The target is a DUF4440 domain-containing protein from Neisseria.

Target sequence: MKSALYTLLLSAVFIPLNVHAAPADDEALKQLATVFHNARATGNAKSFADAAYISPEYCTSTQSLEECRTSMAEYLALGWENPNDRWKKNFTVQRIEYGNKKNQAVIHTTTTSVNGQPLIVRWKAIKIDGKWLSDNLGVEVDDAP

Starting binder: MSEEELEEAIEEAKEYIVELIKNTPDEEEQKEQVLEFLKKLKDTGIFSAEEFEEFALTALESFKENR

Computed backbone of the complex, before any changes:
């Protein structure tokens, strides 16, 4: 019976340093939001695509995942090329909401359209191989009061 | 354009994307033709960035269904 081994492993796993990983996730997600907002403010589909994860089932069998990611982000970003639909560069991270799974998050931000409309933006993010990325280009935008 | 006319145009565009993908057997050609169609929609000036998000999602789901 291996009950004593579990006790020793729990003692050896007394590594409170896991608390420090949560601040690293917050910083990575704030940096990710900066990438998203810069991409949206400049209409740069490539910079957004470089920060995105696209599920393989949405890709053709002949494309690399990078080619697939870039192609799908271009569809989304075509509307961004219209100067009237861009956002100002300045934005604020209001909070980060982690999902039921530790690899999922929503980044809540606020910004302003180039026309002066305040916006509330929610970016869906996923952690893949230790890196936070856009979760299949998920974003929700609402007018703010 | 009225809100009803815009909603009809959005739904017609989504249906066209679905049919375009169904009727294009080559996967790389599907993506190229969808991109070309979306560029034509952009040139109309009718659709906002939010509607292009809907078009992109429609294309993603259609690629998955036709895989």
């Amino acid at each position: 019976m291996k009950s004593a081994l579990y006790t020793l492993l729990l003692s050896a796993v007394f590594i409170p340093l896991n608390v420090h990983a949560a601040p690293a996730d917050d910083e990575a997600l704030k940096q990710l939001a900066t990438v998203f907002h810069n991409a949206r403010a400049t209409g740069n589909a490539k910079s957004f695509a470089d920060a995105a994860y696209i599920s393989p089932e949405y890709c053709t069998s002949t494309q690399s995942l990078e080619e697939c990611r870039t192609s799908m982000a271009e569809y989304l970003a075509l509307g961004w090329e219209n100067p009237n639909d861009r956002w100002k560069k300045n934005f604020t991270v209001q909070r980060i909401e982690y999902g039921n799974k530790k690899n999922q998050a929503v980044i809540h931000t606020t910004t302003t359209s180039v026309n002066g409309q305040p916006l509330i933006v929610r970016w869906k993010a996923i952690k893949i191989d230790g890196k936070w990325l856009s979760d299949n280009l998920g974003v929700e935008v609402d007018d703010a009061p | 354009m009225s809100e009803e006319e815009l909603e009809e145009a959005i739904e017609e565009a989504k249906e066209y994307i679905v049919e375009l993908i169904k009727n294009t057997p080559d996967e790389e050609e599907q993506k190229e033709q969808v991109l070309e169609f979306l560029k034509k929609l952009k040139d109309t000036g009718i659709f906002s960035a939010e509607e292009f998000e809907e078009f992109a999602l429609t294309a993603l789901e259609s690629f998955k269904e036709n895989r």

Every structure and outcome described here is computed, and none has been measured.

## Mutant 1: positions 27 and 64

Q: What happens when the binder's Glu27 changes to Asn and Lys64 to Trp?

A: The mutant ranks lower than the starting design, our first baseline. Glu27 rests against the target's Thr60 and hydrogen-bonds to its Ser61 backbone, while Lys64 lies against target Glu57 and Tyr58. Losing a positive charge near Glu57 may matter, but the mutant has no reliable modelled placement to check.

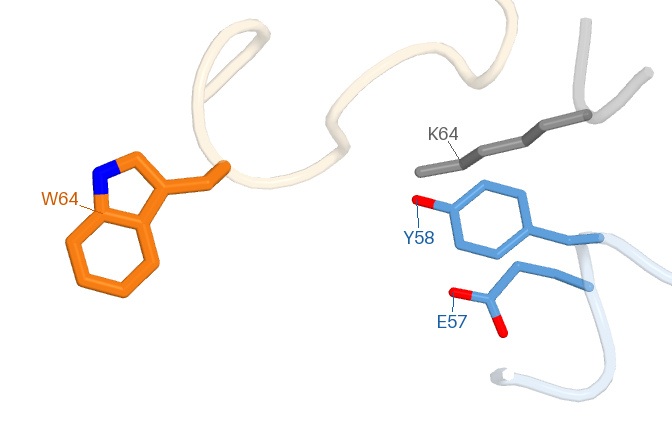
Lys64 to Trp, overlaid on the earlier pose, with the old side chain gray, the new one orange and target Glu57 and Tyr58 blue. Dashes in these pictures mark polar contacts in a single prediction; the text follows the consensus of the predictions, so the two can differ.

## Mutant 2: positions 27, 35 and 53

Q: What about Glu27 to Gln, Leu35 to Val and Glu53 to Ser?

A: This set underperforms in silico. The original residues touch the target's Thr60, Tyr75 and Leu76, respectively. Valine and serine may be too short to reach their partners, though the new contacts are uncertain.

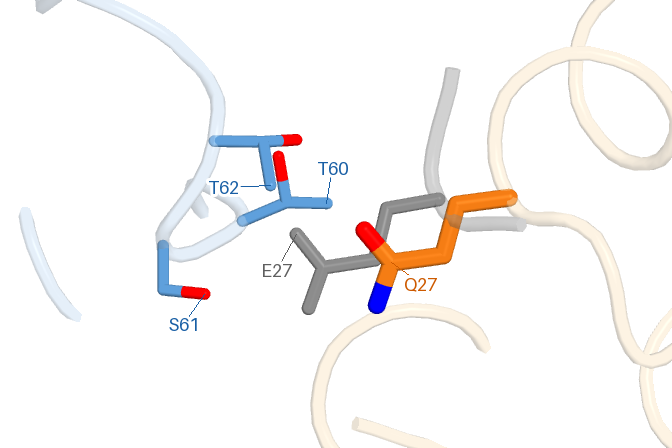
Glu27 to Gln beside target Thr60, Ser61 and Thr62.

## Mutant 3: positions 34 and 39

Q: How do Val34 to Ala and Lys39 to Ser fare?

A: Together they are expected to hurt. Val34 meets the target's Tyr75, and Lys39 its Leu78. No dependable arrangement emerges for the mutant, but trimming both side chains plausibly leaves that hydrophobic surface less covered.

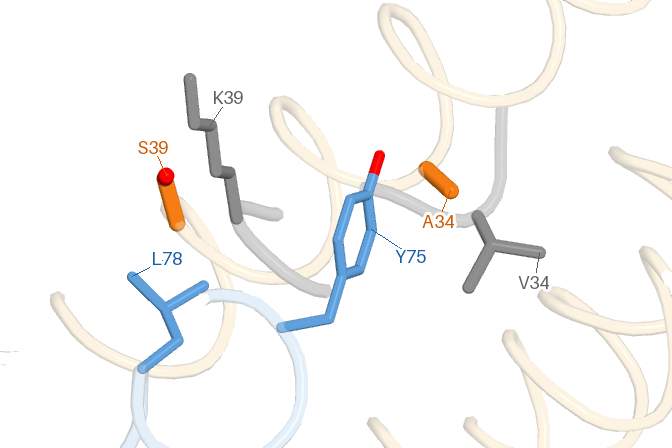
Val34 to Ala and Lys39 to Ser near target Tyr75 and Leu78.

## Mutant 4: positions 49, 56 and 67

Q: What follows from Ala49 to Gln, Ala56 to Pro and Arg67 to Tyr?

A: The design ranks far lower, and its placement is unresolved. In the baseline, Ala49 sits against target Trp80 and Asp85, Ala56 touches target Tyr75, and Arg67 hydrogen-bonds to the target backbone at Pro56, Glu57 and Cys59. Proline could distort the binder's third helix, although its effect is not isolated.

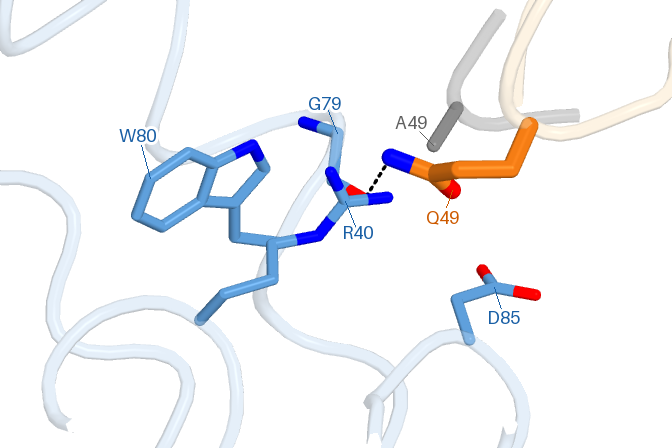
Ala49 to Gln among target Arg40, Gly79, Trp80 and Asp85.

## Mutant 5: positions 27 and 28

Q: Where do Glu27 to Pro and Glu28 to Asp leave the design?

A: It ranks about level, so the baseline stays. Pro27 still touches target Thr60, and Asp28 keeps the hydrogen bond to target Thr62. The bond to the target's Ser61 backbone disappears, which suggests it is dispensable.

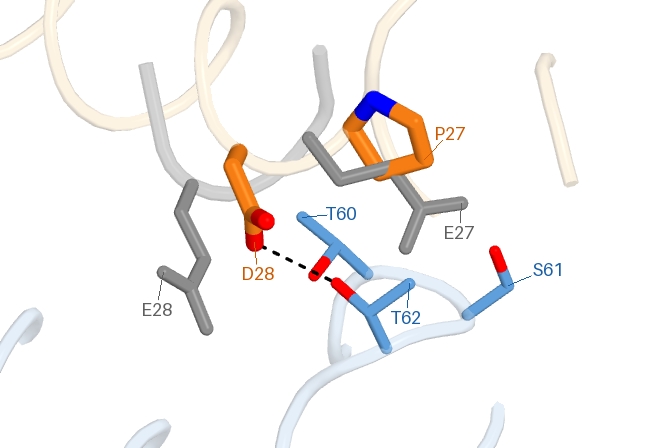
Glu27 to Pro and Glu28 to Asp alongside target Thr60, Ser61 and Thr62.

## Mutant 6: positions 42, 60 and 67

Q: What is the effect of Lys42 to His, Leu60 to Gly and Arg67 to Met?

A: The mutant underperforms badly in silico, with no trustworthy pose. Lys42 originally forms a salt bridge with target Glu81, and Leu60 leans on target Tyr58 and Met72. Glycine offers no side chain for packing, and methionine cannot reproduce arginine's side-chain hydrogen bonds, so several losses may add up.

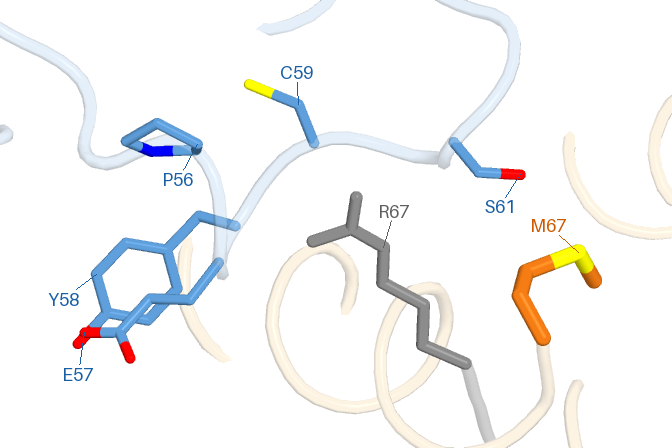
Arg67 to Met near target Pro56, Glu57 and Cys59.

## Mutant 7: positions 49, 60 and 67

Q: And Ala49 to Ser, Leu60 to Val and Arg67 to Ile?

A: These rank lower, and the new contacts cannot be assigned. Valine may reach the target's Tyr58 and Met72 less well than leucine, while isoleucine lacks the groups Arg67 uses to bond to the target backbone.

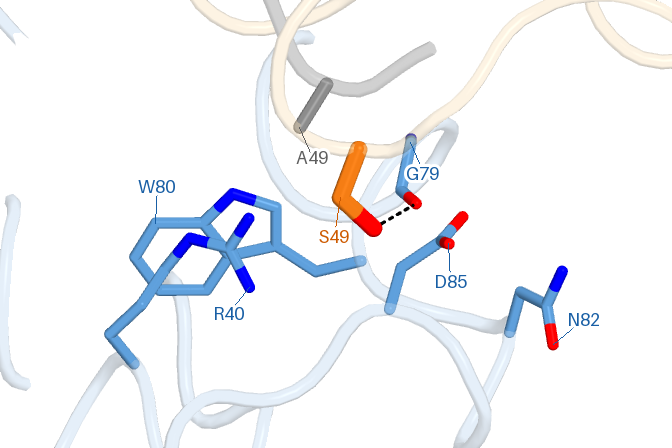
Ala49 to Ser with target Trp80, Asn82 and Asp85.

## Mutant 8: positions 53 and 56

Q: How does the binder respond to Glu53 to Trp and Ala56 to Thr?

A: It outperforms the baseline in silico by a wide margin. Where Glu53 lies against the target's Leu76, Trp53 also reaches its Phe48, Trp80, Trp87, Trp123 and Val139, and hydrogen-bonds to its Leu137 backbone. This aromatic, hydrophobic pocket appears to suit a large ring with a hydrogen-bond donor better than a carboxylate.

Thr56 keeps alanine's contact with target Tyr75 and adds target Leu76. The contacts point toward tryptophan, but the two substitutions share the result. Both enter the new baseline.

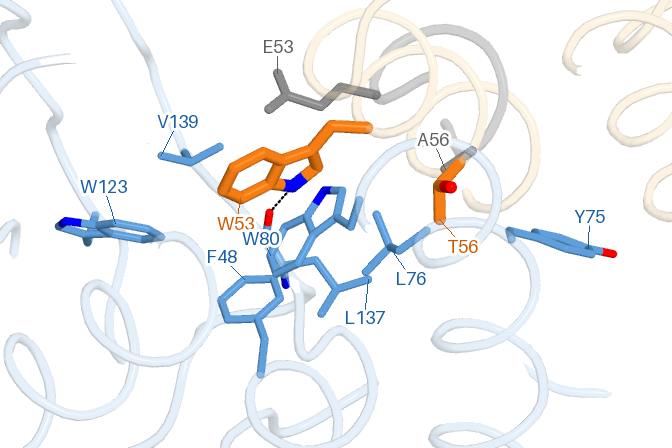
Glu53 to Trp and Ala56 to Thr among target Phe48, Tyr75, Leu76, Trp80, Trp123, Leu137 and Val139.

## Mutant 9: positions 31, 49 and 63

Q: What comes of Lys31 to Ile, Ala49 to Asn and Phe63 to Lys?

A: They are expected to hurt considerably. Lys31 lies along the target's Cys59, Thr60 and Gln63, Ala49 against its Trp80 and Asp85, and Phe63 against its Tyr75. Replacing that aromatic partner with a charge could be costly, though the mutant's position is too uncertain to tell.

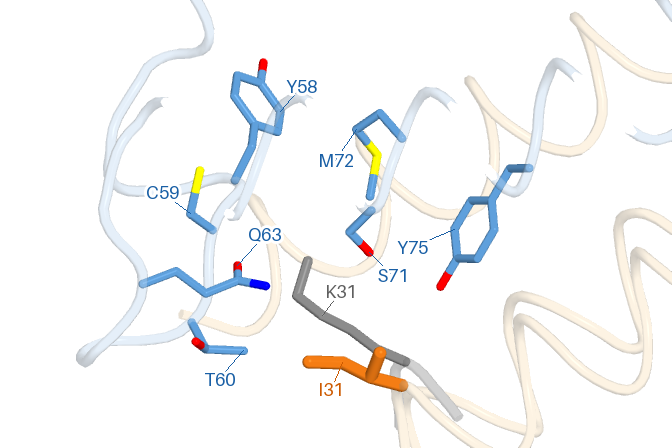
Lys31 to Ile, overlaid on the earlier pose, near target Cys59, Thr60, Gln63 and Tyr75.

## Mutant 10: positions 38, 49 and 67

Q: How do Leu38 to Val, Ala49 to Trp and Arg67 to Ile compare?

A: They rank much lower, without a convincing arrangement on the target. Valine may weaken Leu38's contact with target Tyr75 and Leu78, and tryptophan may crowd the spot Ala49 occupies by target Trp80. Isoleucine again removes Arg67's hydrogen-bonding groups.

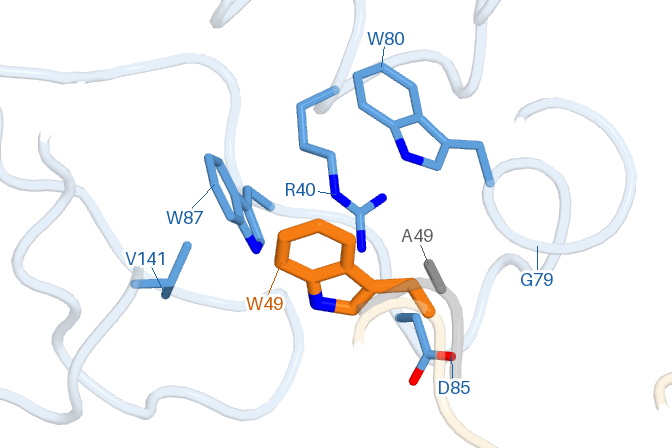
Ala49 to Trp amid target Arg40, Trp80, Asp85 and Trp87.

## Mutant 11: positions 35, 52 and 60

Q: What do Leu35 to Tyr, Phe52 to Tyr and Leu60 to Met do?

A: The combination ranks higher, and all three join the baseline. Tyr35 retains the target's Glu74 and Tyr75 as partners and adds its Leu78. Tyr52 touches target Leu78 and Gly79, as phenylalanine does.

Met60 keeps target Tyr58, Met72 and Leu137 and extends to Asn136, perhaps because its unbranched chain adapts to the space. The binder's Thr56 and Phe63 also gain contact with target Met72. No single substitution can take the credit.

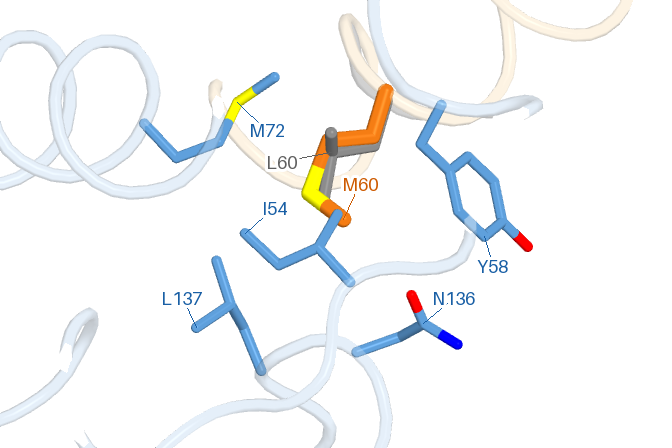
Leu60 to Met among target Ile54, Tyr58, Met72, Asn136 and Leu137.

## Mutant 12: positions 60 and 61

Q: What if Met60 returns to Leu while Glu61 changes to Ile?

A: In silico, the pair underperforms sharply. Leu60 holds target Tyr58 and Met72 but loses Asn136 and Leu137, and binder Phe63 loses target Met72. Position 61 only grazes target Tyr58 either way. Since leucine serves in earlier baselines, these contacts may not explain so large a drop.

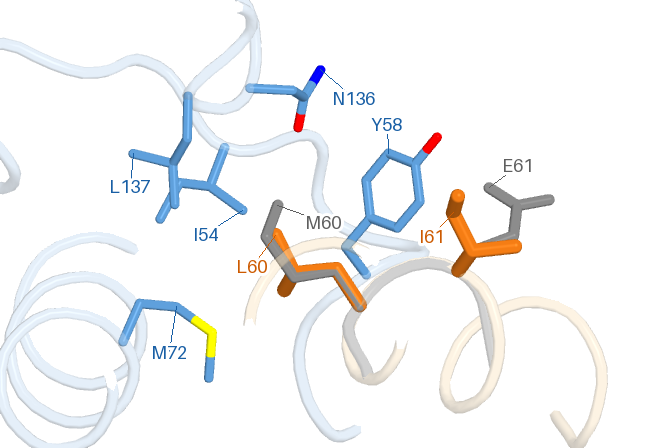
Met60 to Leu and Glu61 to Ile near target Tyr58, Met72, Asn136 and Leu137.

## Mutant 13: positions 31, 38 and 63

Q: What results from Lys31 to Asn, Leu38 to Asp and Phe63 to Tyr?

A: The mutant ranks far lower and cannot be placed reliably. All three original residues contact target Tyr75, Lys31 through its backbone. Aspartate would put a charge where Leu38 covers target Tyr75 and Leu78, a likely mismatch.

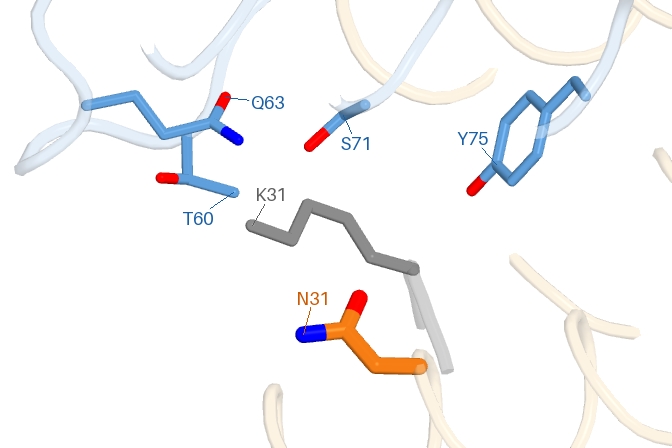
Lys31 to Asn, overlaid on the earlier pose, beside target Thr60, Gln63, Ser71 and Tyr75.

## Mutant 14: positions 31 and 60

Q: How does the design fare with Lys31 to Phe and Met60 to Phe?

A: The substitutions are expected to hurt greatly. Phe31 keeps lysine's contacts and adds target Ser71. Phe60 trades the target's Asn136 and Leu137 for its Ser71 and Tyr75. Meanwhile, binder Thr56 and Phe63 lose target Met72, and binder Tyr52 loses target Leu78, suggesting that the rigid rings disturb the surrounding fit.

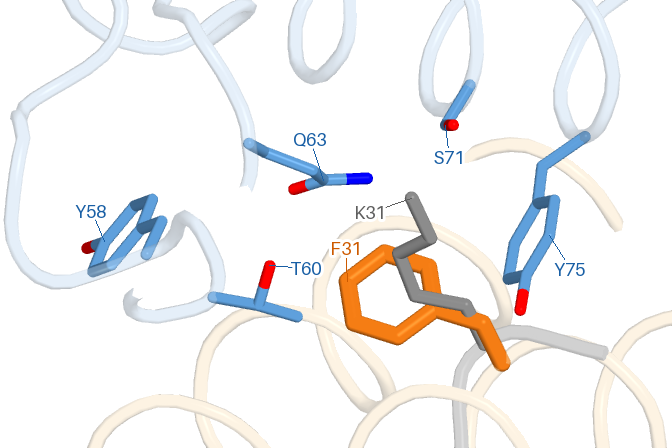
Lys31 to Phe with target Thr60, Gln63, Ser71 and Tyr75.

## Mutant 15: positions 31, 57 and 60

Q: What if Leu57 to Arg accompanies Lys31 to Phe and Met60 to Phe?

A: This too ranks far below the baseline. Arg57 replaces leucine's packing against target Leu137 with a hydrogen bond to that residue's backbone, and touches target Asn136. Phe60 still misses both, and binder Thr56 and Phe63 again lose target Met72. The new bond apparently cannot compensate.

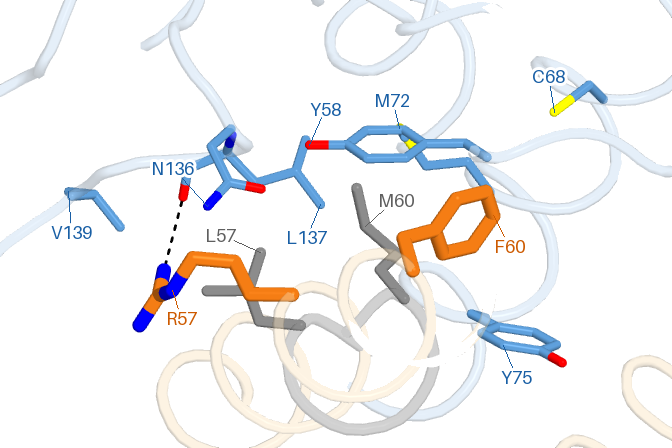
Met60 to Phe and Leu57 to Arg near target Tyr58, Met72, Tyr75, Asn136 and Leu137.

## Mutant 16: positions 38, 39 and 50

Q: What about Leu38 to Met, Lys39 to Leu and Glu50 to Val?

A: The ranking is essentially unchanged, and the baseline stays. Met38 preserves contact with target Tyr75 and Leu78, while Leu39 only brushes the latter. Val50 exchanges a salt bridge with target Arg40 for contact with target Val141. Gains and losses may roughly cancel.

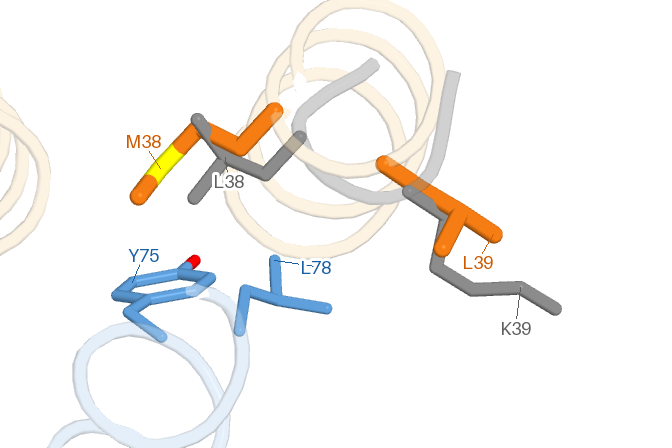
Leu38 to Met and Lys39 to Leu beside target Tyr75 and Leu78.

## The design and its target

The best design is mutant 11, which ranks far higher than the start and has a confidently predicted interface. It carries Leu35 to Tyr, Phe52 to Tyr, Glu53 to Trp, Ala56 to Thr and Leu60 to Met.

Final binder: MSEEELEEAIEEAKEYIVELIKNTPDEEEQKEQVYEFLKKLKDTGIFSAEEYWEFTLTAMESFKENR

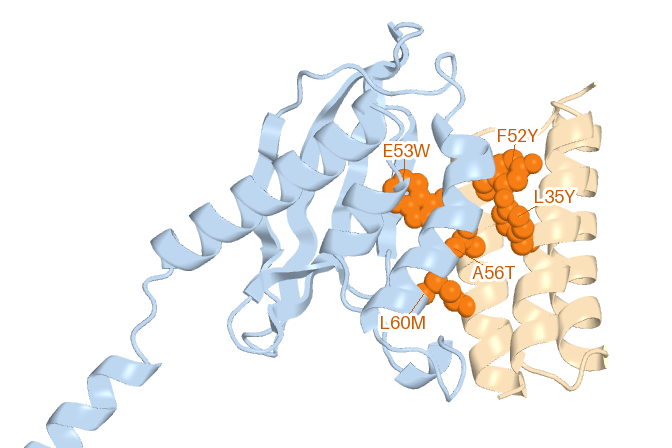
The final complex, with the target pale blue, the binder pale orange and side chains that differ from the start as orange spheres.

The predictions favor a large aromatic at binder position 53, with tryptophan filling the target pocket of Phe48, Leu76, Trp80, Trp123 and Val139, paired with a compact threonine at 56. At 60 they favor flexible methionine, spanning the target's Tyr58, Met72, Asn136 and Leu137. They also favor hydrophobic or aromatic side chains at binder positions 34, 35, 38, 52 and 63, covering the target helix around Tyr75 and Leu78.

Binder positions 27, 28, 39 and 50 appear to allow some variation. Ala49 and Lys31 are safer kept, as is Arg67, although it is not among the final design's main contacts. Because substitutions always come in groups here, the warnings are inferences: the predictions lean against shrinking the hydrophobic contacts, placing charges at 38 or 63, putting a rigid ring at 60, and introducing proline or glycine within the third helix.